Designing a nanobody against a PII protein

The target is the nitrogen regulatory protein PII from Trichococcus: MKEVTAIIRLNKVTETKQKLAAGGFPGFTCRKVFGRGKNPLIGRDFRETVGHSVLMPKRMFTIVTEDEHVENVIGILLAVNSTGQAGDGKIFVQTIAREYQVRRA

The starting binder is a nanobody of 116 residues: EVQLVESGGGLVQAGGSLRLFCAASGFTVSSGNIAWLRQAPGKRREWVALILTNGNPIYADSVKDRFTISRDNAKNTVSLQMNSLKPEDTAIYFCARLMPRAGLLWGQGTQVTVSS

This is the structural model for those sequences.
């Protein structure tokens, strides 16, 4: 079992939700996050002070799925979110060692 | 060598139809997710359609119900049937395969021009 985490643009959130559901992945967690990219030189042009780094608002999706479905989840996320431009986001895949359903524990 | 080659583009009048083909070599089209994307002049690249490994198609809202993606495993191709074409569908169309950790494998693209 895998946890797929995607950090994506805010303007892609609605489409990402819709296309995950259309692809058979209606269950996910979504939360607001803030981050800074690998190249902070854009912040220099806006005269950010020391300790006031430019953090960009993003949305984080977490999809838990079986191993055989991970490629399909990634495919949907990349199709919807890839523009070829900086800030398209990142996808991380992690192995889940154990899962327990609170209702059926 | 792994390669994708698009074909079938051309000039068509609004309301018309066109069928694009994406021929794969060096891998089987059923082994991964295949997408169609497009880029109009001066605009960002946008996705159009995706066919998952299980054959499930997913469409962008702008083309839903007008375009159909399908896979032919015997010919090792993916196709995009485009119906009810509009001038705003004018773009270079690319097929792409998701390559884990390597990003997207791209074809060179095929031009579609829809005149009003």

Residues are numbered sequentially along each chain, not by an antibody scheme. All structures and outcomes here are computed predictions, which no experiment has checked.

The site is mostly helical. One stretch of the target supplies Glu15, Lys19, Ala22 and Gly23, and another runs from Glu71 and Asn72 through the nonpolar Ile74, Ile76, Leu78, Ala79 and Val80. The starting binder meets them with all three CDR loops and with framework residues, including Trp47 and Asp61. Each design is compared with the parent sequence, meaning the best one so far.

1. The Ile58Val variant is predicted to bind about as well as the parent sequence. In the binder's CDR2, Ile58 rests against target Lys19, Gly23 and Ile76. Valine, one carbon shorter, reaches only Lys19, and binder Trp47 also loses its packing against target Glu15. A smaller nonpolar residue seems tolerable here but offers no gain, so Ile58 stays.

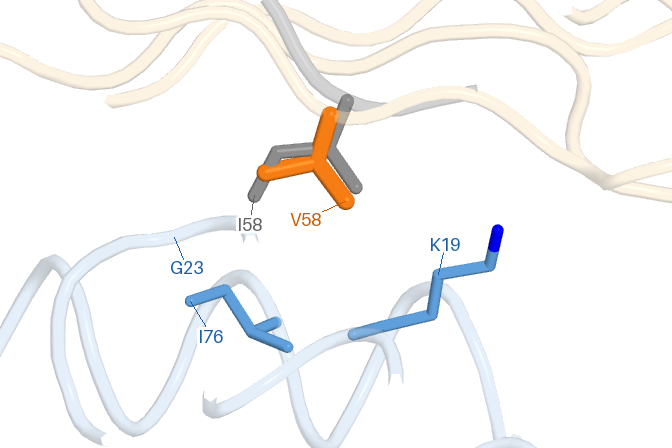
Ile58Val with target Lys19, Gly23 and Ile76; in the close-ups, the old side chain is gray, the new one orange and the target's residues blue. Each close-up shows one of several predicted models, with close polar atoms joined by dashes; some don't hold up in repeat predictions, and the text doesn't count them.

2. Ser31Ala is thought to leave the binder about as able to bind the target. This CDR1 position only grazes target Glu71, with either side chain. The serine hydroxyl apparently does little at the interface, and the edit is not kept.

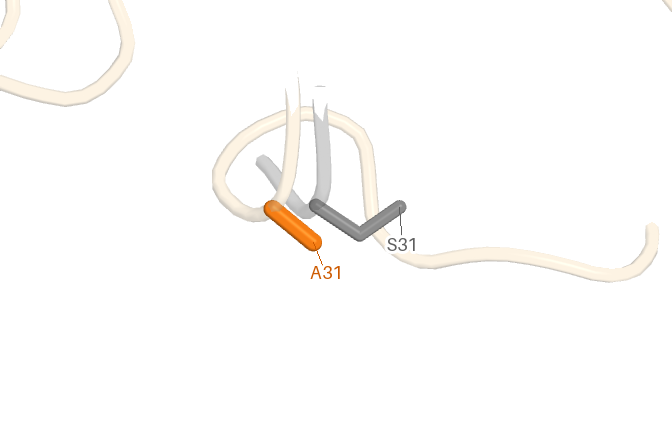
Ser31Ala, with no target residue near enough to draw.

3. Consider Asn33Lys, which is predicted to hurt binding badly. In CDR1, Asn33 forms a hydrogen bond to the backbone of target Glu71. With lysine, no reliable bound arrangement emerges. A positive charge near a glutamate might look attractive, but this long, charged side chain probably cannot be accommodated so close to the helix. Asn33 remains.

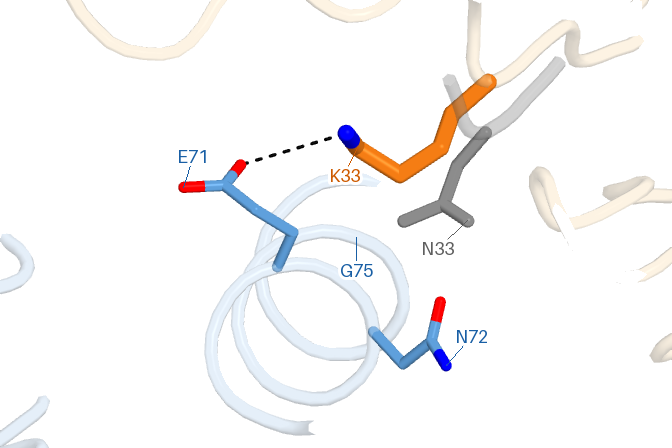
Asn33Lys with target Glu71, Asn72 and Gly75.

4. Should Leu52Asn be adopted, the target is expected to be held far more weakly. Leu52, in CDR2, lies against target Asn72 and Ile76, whereas the variant has no convincing placement on the target. Asparagine is close to leucine in size but polar, so the likely cost is the loss of a greasy partner for Ile76. The edit is dropped.

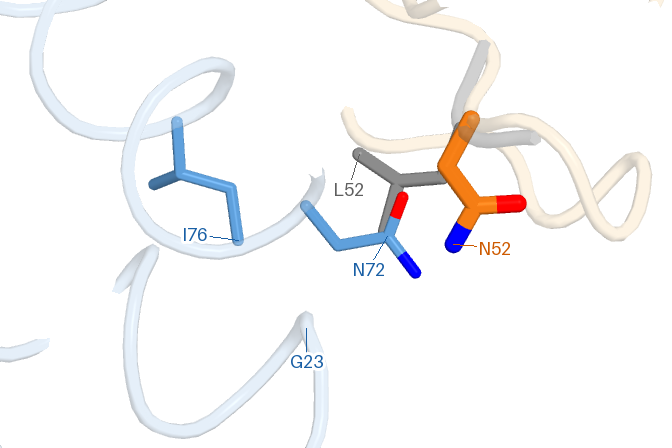
Leu52Asn with target Gly23, Asn72 and Ile76.

5. Set against the parent sequence, Ile58Asp is predicted to bind far more weakly. Where isoleucine covers target Lys19, Gly23 and Ile76, aspartate leaves the complex uncertain. Valine gives up some of those contacts at little cost, so shortening alone is an unlikely cause. More probably, the carboxylate is costly to bury against nonpolar surface, even with Lys19 nearby. Ile58 is retained.

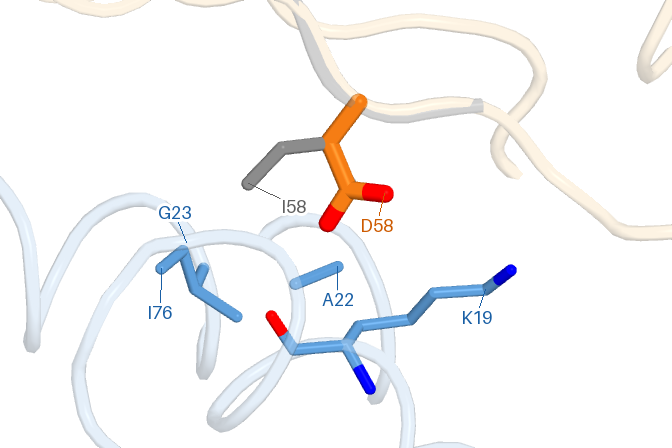
Ile58Asp, laid onto the earlier design's pose, with target Lys19, Ala22, Gly23 and Ile76.

6. Asn33Val is thought to leave the binder better able to bind the target. In place of asparagine's hydrogen bond to the backbone of target Glu71, valine bonds to Glu71 through its own backbone and nestles against Glu71 and Asn72. Binder Thr53 also gains packing against Asn72. A compact nonpolar side chain seems to suit this spot, since even polar residues offer carbon atoms to pack against. This design becomes the parent sequence.

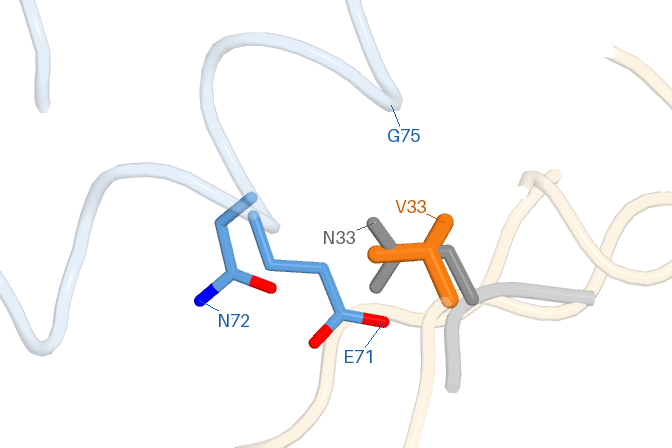
Asn33Val with target Glu71, Asn72 and Gly75.

7. Consider Gly32Tyr, which makes little difference to predicted binding. Glycine at this CDR1 position hardly reaches target Glu71, and tyrosine does no more. The large ring evidently finds room without finding a partner, so Gly32 stays.

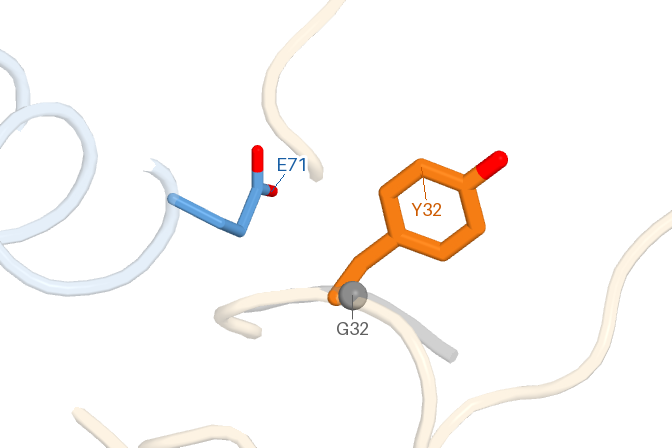
Gly32Tyr with target Glu71.

8. With Thr53Leu, the target is expected to be held about as tightly. Thr53, in CDR2, packs against target Asn72 and hydrogen bonds to it through both backbone and side chain. Leucine keeps the backbone bond and the packing but has no hydroxyl, while binder Leu104 gains contact with target Leu78. Either the side-chain bond matters little or the new packing offsets its loss. Thr53 is kept.

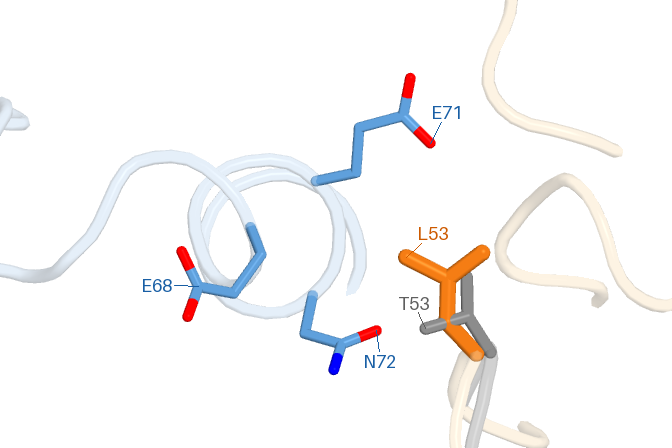
Thr53Leu with target Glu68, Glu71 and Asn72.

9. The Ser31Glu variant and the parent sequence are predicted to bind about equally. Like serine, the binder's new glutamate only brushes target Glu71. Like charges could repel, but these presumably stay far enough apart in solvent. The edit is not carried forward.

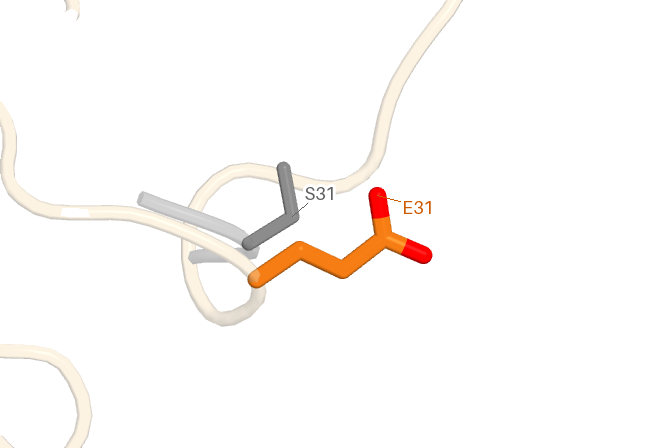
Ser31Glu, with no target residue within drawing range.

10. Leu50Gln is thought to leave the binder far less able to bind the target. In the parent sequence, this CDR2 leucine sits on target Ile76 and Ala79; with glutamine, no dependable complex is modelled. Neither of those target side chains can hydrogen bond with an amide, which may explain the loss. Leu50 stays.

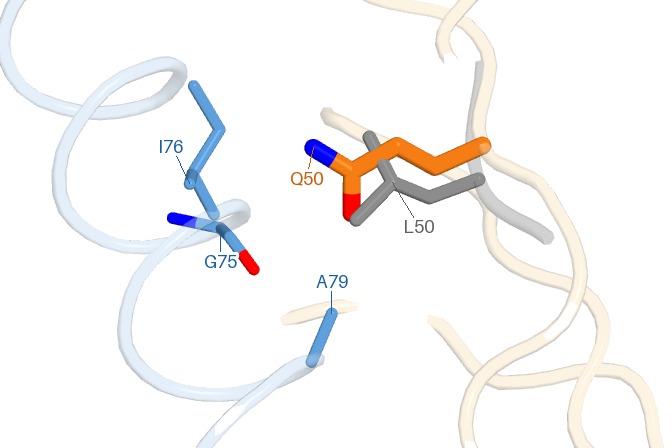
Leu50Gln with target Gly75, Ile76 and Ala79.

11. Consider Leu52Asn again, now alongside Val33, where it is predicted to hurt binding. Leucine here touches target Gly23, Asn72 and Ile76, while asparagine keeps only Asn72. Binder Asn56 also loses its hydrogen bond to the backbone of target Ala22. The penalty is plain, though smaller than before, and the lost contacts support the idea that position 52 needs to cover nonpolar surface. Leu52 is retained.

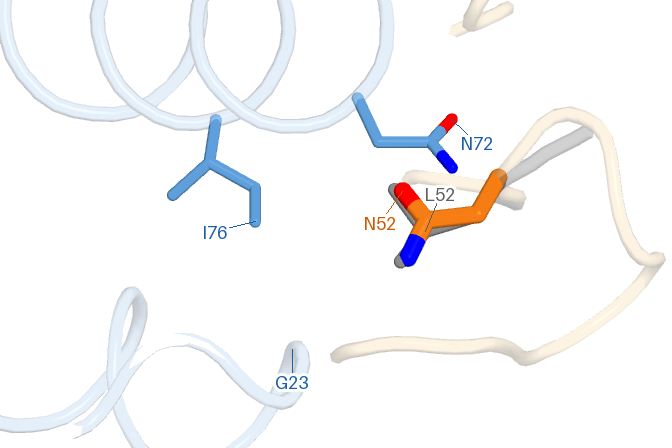
Leu52Asn in the Val33 background, with target Gly23, Asn72 and Ile76.

12. Should Ser31Ala be added to the Val33 parent sequence, the target is expected to be held about equally tightly. Both side chains again make only a glancing contact with target Glu71. The change at position 33 seems to give this neighbor no new role, and serine stays.

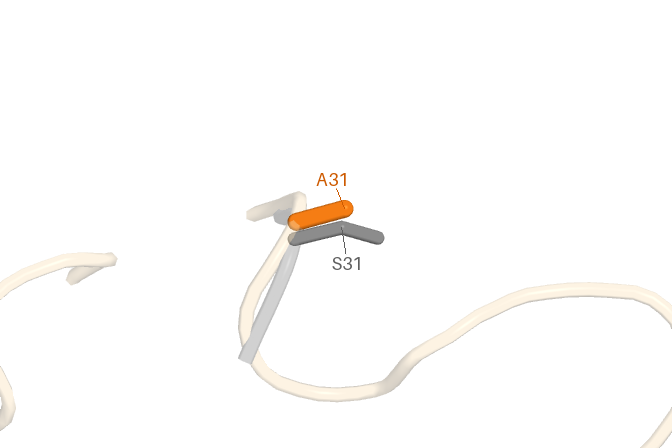
Ser31Ala in the Val33 background, with no target residue close enough to show.

13. Against the parent sequence, Ser31Tyr is predicted to bind much the same. Tyrosine, like serine, merely skims target Glu71. Small, acidic and aromatic replacements all behave alike, suggesting that binder position 31 faces mainly solvent. The parent sequence is unchanged.

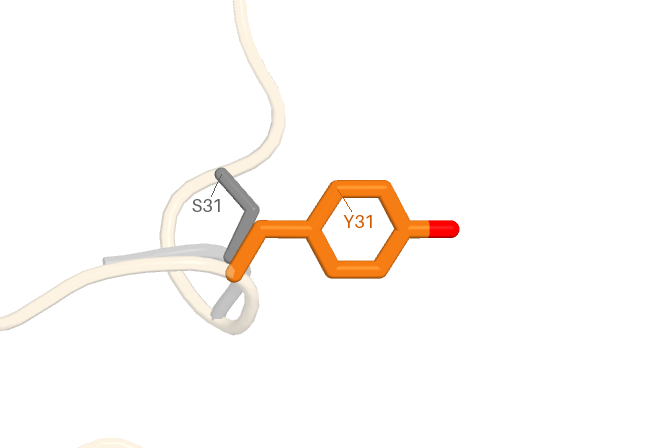
Ser31Tyr, with no target residue near enough to appear.

14. Leu50Trp is thought to leave the binder far less able to bind the target. Leucine contacts both target Ile76 and Ala79, but tryptophan holds only Ala79. A new contact between binder Leu98 and target Glu71 does not make up the difference. Taken with the glutamine result, this suggests that position 50 needs a fitting shape as well as nonpolar character, and that the indole ring is too bulky. Leu50 is kept.

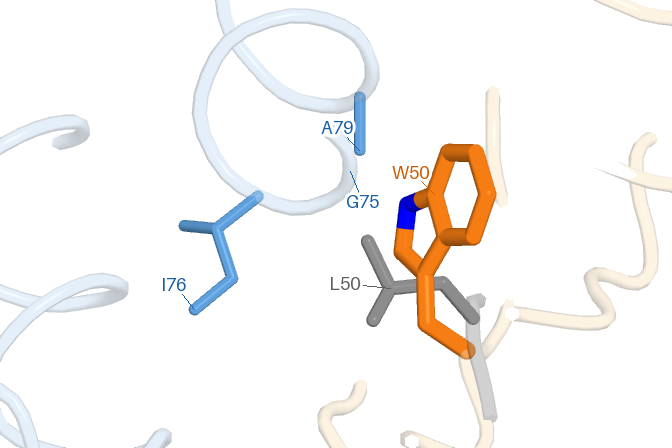
Leu50Trp with target Gly75, Ile76 and Ala79.

15. Consider Tyr59Ile, which leaves predicted binding about where it is. This CDR2 residue hydrogen bonds to target Lys19 through its own backbone, and isoleucine does the same. A main-chain contact can survive a change of side chain, which probably accounts for the tolerance. Tyr59 stays.

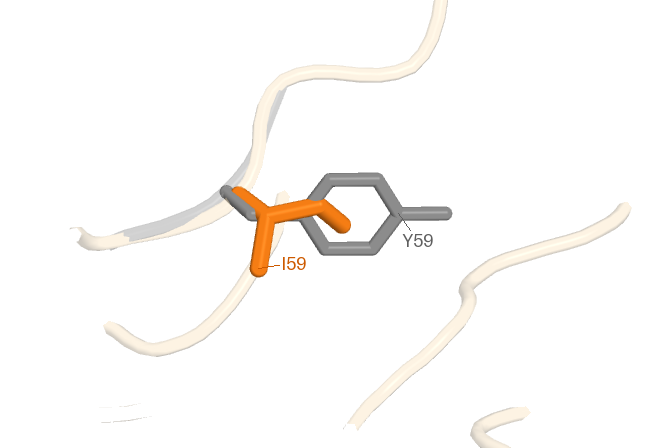
Tyr59Ile, with no target residue close enough to draw.

16. Should Asn56Ile be adopted, the target is expected to be held more tightly. Asn56, in CDR2, hydrogen bonds to the backbone of target Ala22. Isoleucine gives up that bond and settles against Gly23. Glycine has no side chain, so it leaves a stretch of helix open for a nonpolar group to cover, and this seems worth more than a hydrogen bond that water could also supply. The edit is kept.

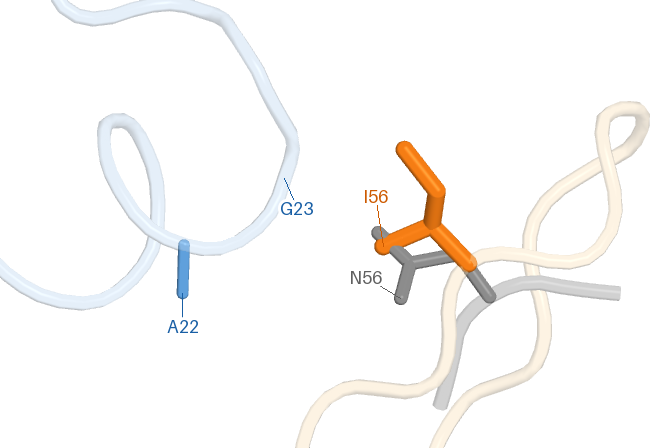
Asn56Ile with target Ala22 and Gly23.

The best design overall carries Asn33Val+Asn56Ile. It is predicted to bind far better than the starting nanobody, and its interface is modelled with confidence.

Its sequence is: EVQLVESGGGLVQAGGSLRLFCAASGFTVSSGVIAWLRQAPGKRREWVALILTNGIPIYADSVKDRFTISRDNAKNTVSLQMNSLKPEDTAIYFCARLMPRAGLLWGQGTQVTVSS

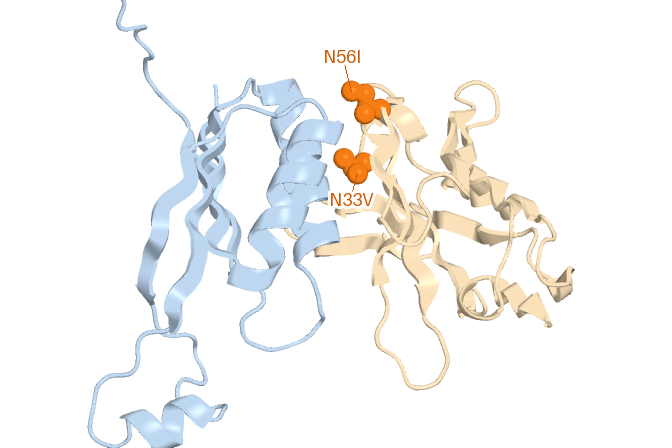
The whole final complex, with the target pale blue, the binder pale orange and the side chains that differ from the start as orange spheres.

What the predictions favor against this target is a close-fitting nonpolar surface. Binder Leu50, Leu52 and Ile58 surround target Ile76 and appear to carry the interface. Leucine is favored at 50 and 52, and isoleucine or valine at 58. On either side, valine at 33 packs against target Glu71 and Asn72, and isoleucine at 56 covers Gly23, each preferred to an asparagine that makes a hydrogen bond.

In the final model, binder Trp47 adds packing on target Lys19, Ala79 and Val80, and binder Leu98 on Ile74 and Leu78. Salt bridges join binder Asp61 to target Lys19 and binder Arg97 to target Glu71. None of these binder residues is edited, so their importance is untested. Binder positions 31 and 32 accept the replacements tried without benefit, as do 53 and 59, which keep their backbone hydrogen bonds.

The predictions argue against polar amides at binder positions 50 and 52, a bulky ring at 50, a negative charge at 58 and a long, positively charged side chain at 33.